# Antibody Fv mutants against a HIT domain-containing protein

The target was a HIT domain-containing protein from Methanomicrobiales.

Target sequence: MLLANDLAYARFDLYPVSPGHLLLIPFRHVASFFEATEAEQAALLSLVHDARRLLDERYAPDGYNIGVNIGAAAGQSVMHLHVHVIPRYVGDMEDPKGGVRGVIPGRRGY

Starting Fv (chains H: and L:, each numbered sequentially; target residues carry no prefix): VH: EVQLVESGGGLVQPGGSLRLSCAASGFTVSKSKMSWVRQAPGKGPEWVANIGNDENITHYVDSVKGRFTISRDNAKNSLYLQMNSLRAEDTAVYYCARSPTPEDKGGYWGQGTLVTVSS VL: DIQMTQSPSSLSASVGDRVTVTCRASEFIFNQLNWYQQKPGKAPKVLIYAASKLDSGVPSRFSGSGSGTDFTLTISSLQPEDFATYYCQQLALIPYTFGQGTKLEIK

Predicted complex (target, then binder):
Amino acid sequence: MLLANDLAYARFDLYPVSPGHLLLIPFRHVASFFEATEAEQAALLSLVHDARRLLDERYAPDGYNIGVNIGAAAGQSVMHLHVHVIPRYVGDMEDPKGGVRGVIPGRRGY
Amino acid sequence: EVQLVESGGGLVQPGGSLRLSCAASGFTVSKSKMSWVRQAPGKGPEWVANIGNDENITHYVDSVKGRFTISRDNAKNSLYLQMNSLRAEDTAVYYCARSPTPEDKGGYWGQGTLVTVSS
Amino acid sequence: DIQMTQSPSSLSASVGDRVTVTCRASEFIFNQLNWYQQKPGKAPKVLIYAASKLDSGVPSRFSGSGSGTDFTLTISSLQPEDFATYYCQQLALIPYTFGQGTKLEIK
């Protein structure tokens, strides 16, 4: 367990897409961000800031994508809420413009 | 055209101080990740410090922590390295470098400024 | 710290030869690796960034490959001006360490 607070913890993704890819996870088994309590949502957001400080210090990323997959249509495969914190680095992909729009690959660009 | 020009090197006694400057043109220093890299005579390069383009987050190699400070001056479009408590092992050519941007796929290095720490 | 080990430490080759230089990281660094060329008395020059992407103005005879821990710089047809020392540098984890260098001598 890399980081934690009262209601959530962080660990490195077992299958990272970039150096320092983290998952933030509530201790309580809940599948959806929308089913998390207000306190759990606040704990997750607080942990995002803690994760950023750790990642900035260790990896000095050039940017971040933060996101959640909710439901099978959005690619959720484990029915326990995971907030992804994905550090980004110049050159890590050919054309990053669009960012999280890339969840629909052919509609990323604008 | 991107240019980086270092200055401020010279001969200094151990324990002394120097401030290196890097004047940039062709890009905005405040929007770029900037670094100092040094190369001792007959050795390979060694990364020394960087300053990020967001919130001015800084990092240092362990051997210089507490002695060196990287900073920038947006009005002068310049990068600095304040070097205090200098030691003989700090003797090197110091290079200013810019990390790539979304519009420019490569990095840029200046030609360096020599710092000699000797009695 | 991530250690970067280059191989070979030096080599000699003739004009027209295909030359390879390797770089091995002690930890997984994805594609976060640069290659540099340095001639005596000059600043290092970026050849390759992000393991495989050619810097602006670098001749197409240079290429980079690899990901993870094992990386290769290739010069497809060696030219006289390629006499230099070549360095790799990882940019995945601070401090951003360089390899010890490979000195390429033209026969």

All structures and effects on binding were computed rather than measured.

## H:H59→Y + L:Q32→F

This pair was predicted to weaken binding severely. In the starting design, H:H59 in CDR-H2 hydrogen-bonded to the backbone of D56 and lay against E57 and A60, while L:Q32 in CDR-L1 rested on Y89. The mutant could not be placed reliably on the target. Either larger ring may have crowded the interface, and the starting design remained the parent.

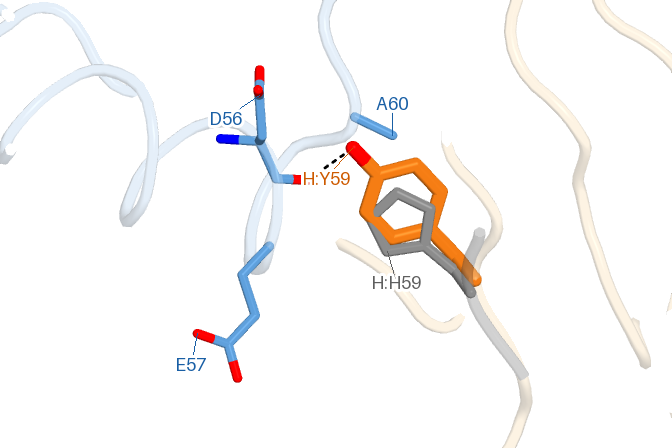
H:H59→Y beside D56, E57 and A60, with the old side chain in gray, the new one in orange and target residues in blue. Throughout, dashed lines are the polar contacts of just the one model drawn; some don't hold up in repeat predictions, and the text doesn't count them.

## L:A50→D

Predicted affinity fell sharply with this mutation, which was dropped. The methyl group of L:A50 in CDR-L2 had sat against G91 in a target loop, and with aspartate no dependable binding geometry emerged. A carboxylate is costly to bury and may have been repelled by the acidic D92 and E94 in that loop.

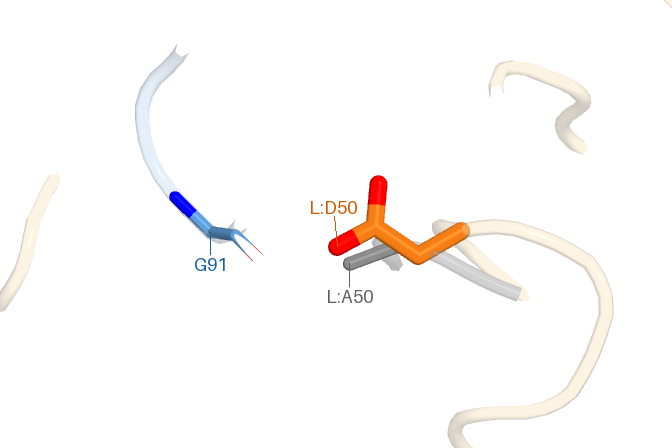
L:A50→D next to G91.

## H:D54→A

The alanine mutant was about level with the parent by the score and was not kept. H:D54 in CDR-H2 had formed a salt bridge with R52 on the target helix, whereas alanine made no lasting contact. The bridge apparently contributed little, as is common for charge pairs exposed to water.

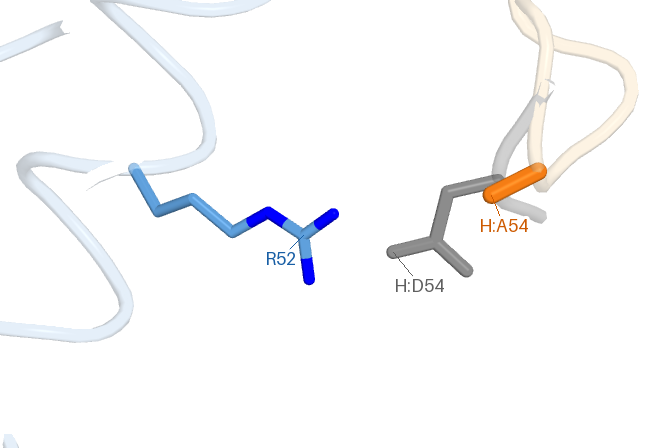
H:D54→A near R52.

## H:H59→L + L:F30→P

Together these mutations were far inferior by the score and were discarded. L:F30 in CDR-L1 had covered the target loop from P16 to P19, and the mutant's position on the target was uncertain. Leucine cannot supply histidine's side-chain hydrogen bond, and proline both removes the aromatic ring and restricts the backbone, so either could have been responsible.

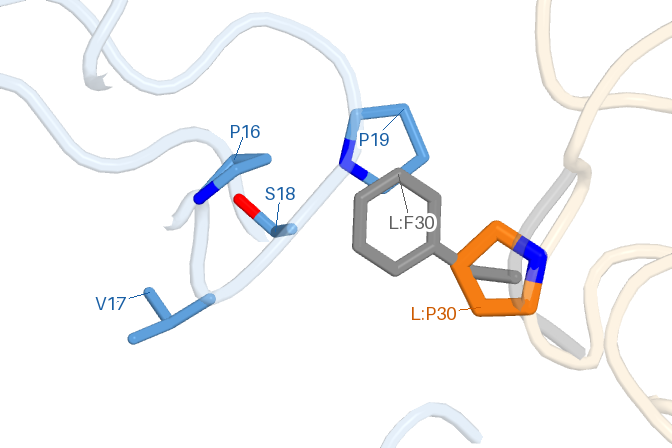
L:F30→P beside P16, V17, S18 and P19.

## L:Y96→W

Tryptophan here was predicted to strengthen binding, and this mutant became the parent. L:Y96 in CDR-L3 had only grazed Y59 and A60, but the larger indole packed against A60, probably filling space that tyrosine left open. Nearby, L:I94 gained packing on R58. The improvement came despite the loss of the H:E55 salt bridge to R52 and of L:K53's contact with G91.

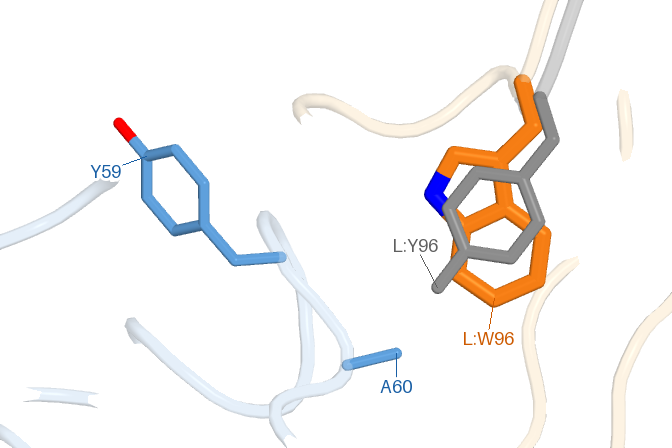
L:Y96→W next to Y59 and A60.

## H:H59→Y

On its own, this mutation lowered predicted affinity and was rejected. Histidine had hydrogen-bonded to the D56 backbone and packed against E57, while tyrosine lost the bond and merely brushed E57. New contacts from H:P100 and H:K105 to V90 did not compensate. The compact, polar imidazole seemed better matched to this part of the helix.

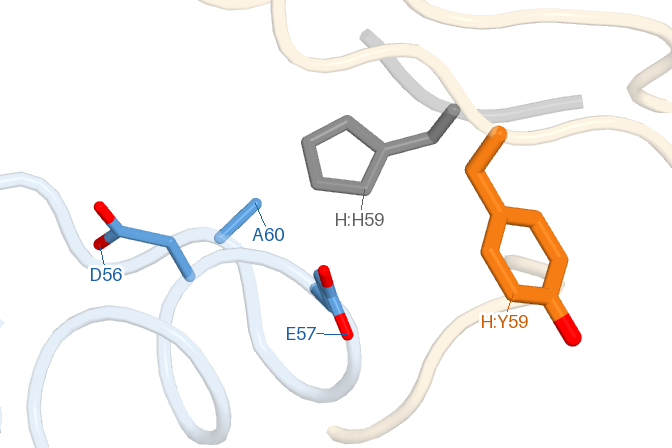
H:H59→Y alongside D56, E57 and A60.

## H:D54→G

Glycine left predicted affinity essentially unchanged, so the parent stayed. By now H:D54 made only marginal contact with R52, and glycine had no consistent contact at all. As with alanine, removing the carboxylate appeared to cost little.

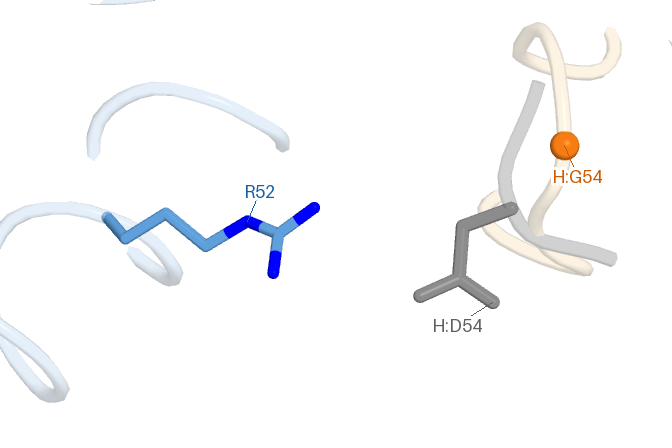
H:D54→G near R52.

## H:K105→L + L:Q32→L

Predicted affinity rose with the two leucines, and both were carried forward. L:L32 kept the glutamine's contact with Y89 and added P19, placing a nonpolar side chain against two target rings. In CDR-H3, H:K105 had no stable contact, and its replacement just reached V90. The contacts made L:L32 the likelier contributor, but neither mutation was tested alone.

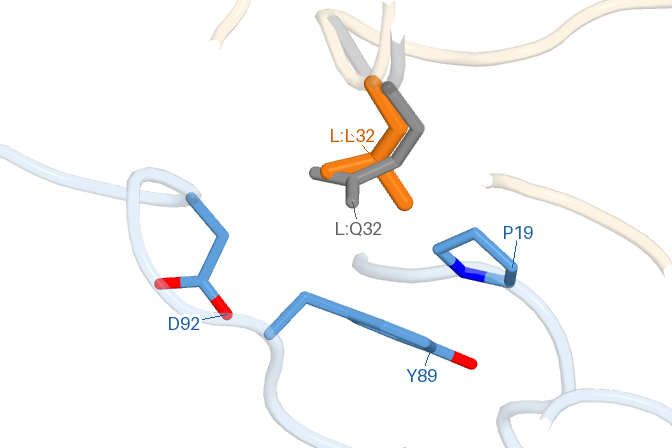
L:Q32→L with P19, Y89 and D92.

## H:D54→R

Reversing this charge had no clear effect on predicted binding, and the mutation was not adopted. The parent's aspartate no longer held any steady contact. Arginine formed a salt bridge with D56 and hydrogen bonds to the backbone of P61 and D62, but also came close to the positive R52. Repulsion may have offset the new bonds, or this position may simply matter little, as alanine and glycine had suggested.

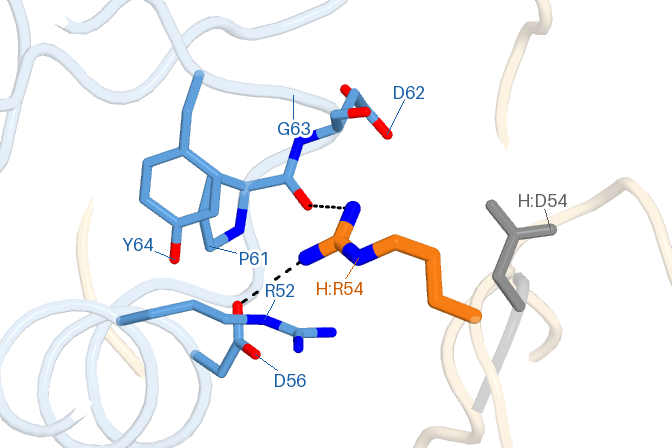
H:D54→R among R52, D56, P61, D62, G63 and Y64.

## H:I57→L + L:W96→Y

This mutant was inferior by the score, leaving the parent in place. In CDR-H2, leucine lay against D56 just as H:I57 had. The restored L:Y96 hydrogen-bonded to the Y59 backbone but gave up tryptophan's packing on A60. That loss was the more plausible cause, given the earlier gain from L:Y96→W, although an effect of H:I57→L could not be excluded.

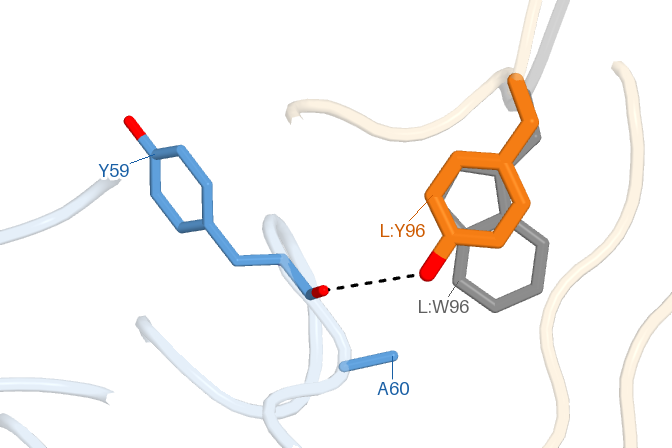
L:W96→Y beside Y59 and A60.

## H:L105→Y

The tyrosine mutant tied roughly with the parent by the score, and leucine was retained. Tyrosine packed against V90, which H:L105 had only skimmed. The fuller contact brought no evident benefit, suggesting that added bulk here was tolerated but unnecessary.

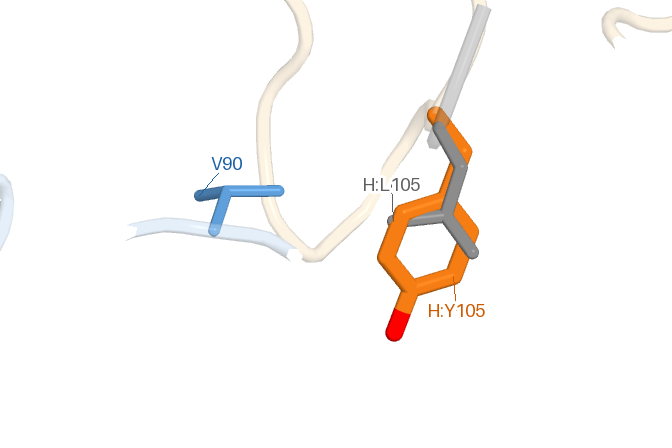
H:L105→Y next to V90.

## L:F30→L

This mutation was predicted to strengthen binding and gave the next parent. Phenylalanine had spanned P16, V17, S18 and P19, whereas leucine touched only S18 and P19. Meanwhile, the neighboring L:F28 gained contacts with P16, S18 and P19. The smaller side chain probably made room for that ring, letting two hydrophobic residues share the loop.

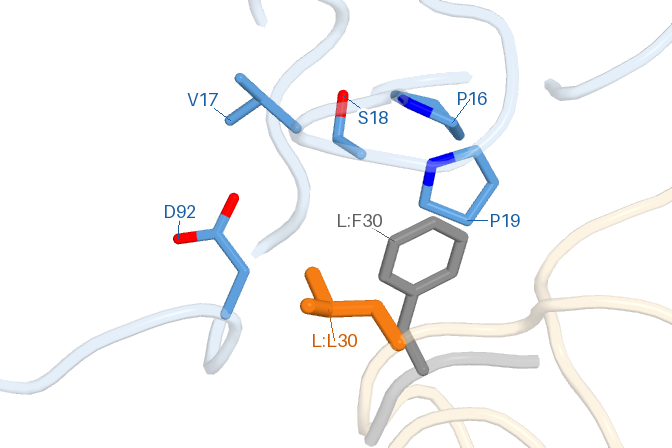
L:F30→L with P16, V17, S18, P19 and D92.

## H:I57→K

Predicted affinity held about steady with lysine, which was not carried forward. It preserved isoleucine's packing on D56 and added a salt bridge to it. However, its charge sat near R52, and H:H59 lost a hydrogen bond to the E57 backbone that it made in this parent. These effects may have cancelled out.

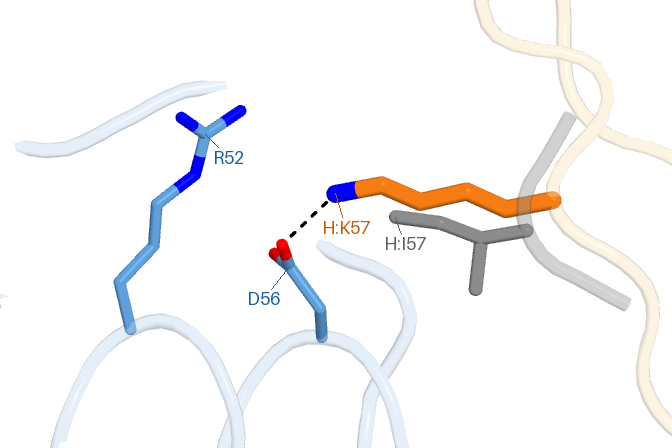
H:I57→K near R52 and D56.

## L:F28→Q

Glutamine was predicted to weaken binding greatly, so phenylalanine stayed. The ring of L:F28 in CDR-L1 had lain across P16, S18 and P19, while glutamine kept only a faint contact with P19. Aromatic rings pack well against prolines, and a flexible polar amide was presumably a poor substitute. This supported the idea that L:F30→L had helped by bringing L:F28 into play.

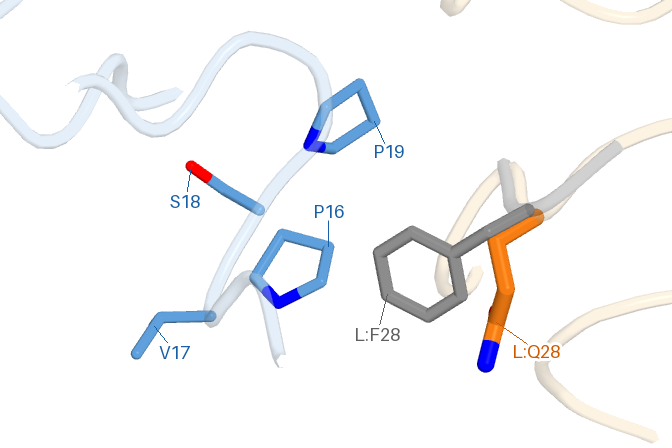
L:F28→Q beside P16, V17, S18 and P19.

## L:L93→M

By the score, methionine was neither superior nor inferior, and the parent was kept. L:L93 in CDR-L3 had packed against both R58 and Y59, while methionine contacted only Y59. Nonpolar contact with Y59 was apparently enough here.

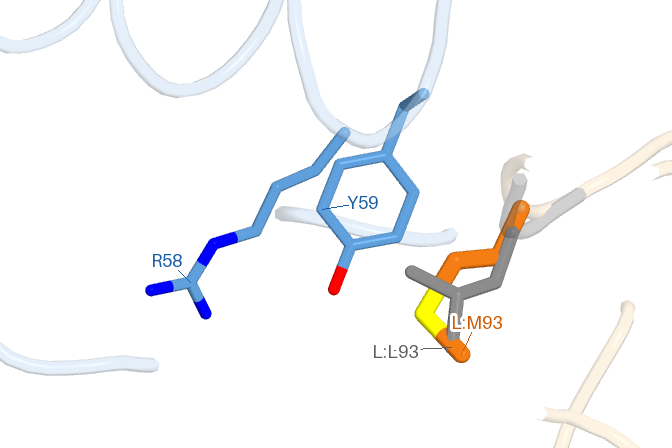
L:L93→M next to R58 and Y59.

## Final design

The best design combined H:K105→L + L:F30→L + L:Q32→L + L:Y96→W. It was far superior to the starting Fv by the score, and its interface was predicted with confidence.

Final Fv: VH: EVQLVESGGGLVQPGGSLRLSCAASGFTVSKSKMSWVRQAPGKGPEWVANIGNDENITHYVDSVKGRFTISRDNAKNSLYLQMNSLRAEDTAVYYCARSPTPEDLGGYWGQGTLVTVSS VL: DIQMTQSPSSLSASVGDRVTVTCRASEFILNLLNWYQQKPGKAPKVLIYAASKLDSGVPSRFSGSGSGTDFTLTISSLQPEDFATYYCQQLALIPWTFGQGTKLEIK

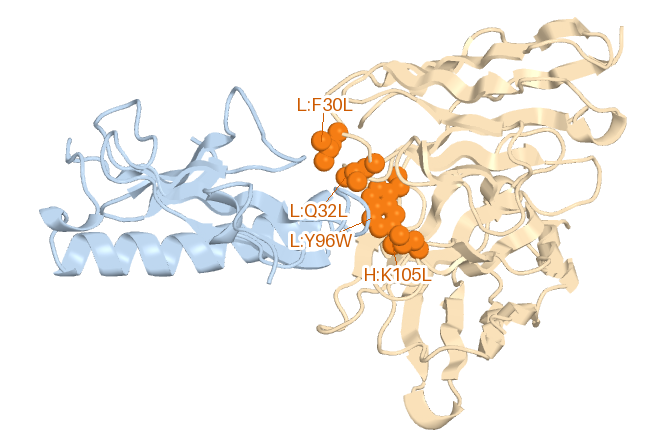
The final complex, with the target in pale blue, the binder in pale orange and side chains that differ from the start as orange spheres.

## What the predictions favored

The predictions chiefly favored well-fitted hydrophobic packing from the light chain. The P16–P19 loop was best served by an aromatic L:F28 beside a smaller L:L30, with L:L32 bridging P19 and Y89. Around the end of the helix, they favored the large L:W96 against A60, leucine or methionine at L:93 against Y59, and H:H59 hydrogen-bonding to the backbone of D56 and E57. At G91, the small, uncharged L:A50 was preferred to aspartate.

The final model also included H:K33 bonding to A60 and D62, L:N31 to the G91 backbone, L:K53 to E94 and L:I94 to the R58 backbone, though none of these binder residues was mutated.

The mutations to avoid were L:F28→Q, L:A50→D and H:H59→Y. Those in L:Q32→F and L:F30→P remained suspect, but appeared only alongside changes to H:H59. New salt bridges to D56 from H:54 or H:57, and extra bulk at H:105, offered no clear predicted gain.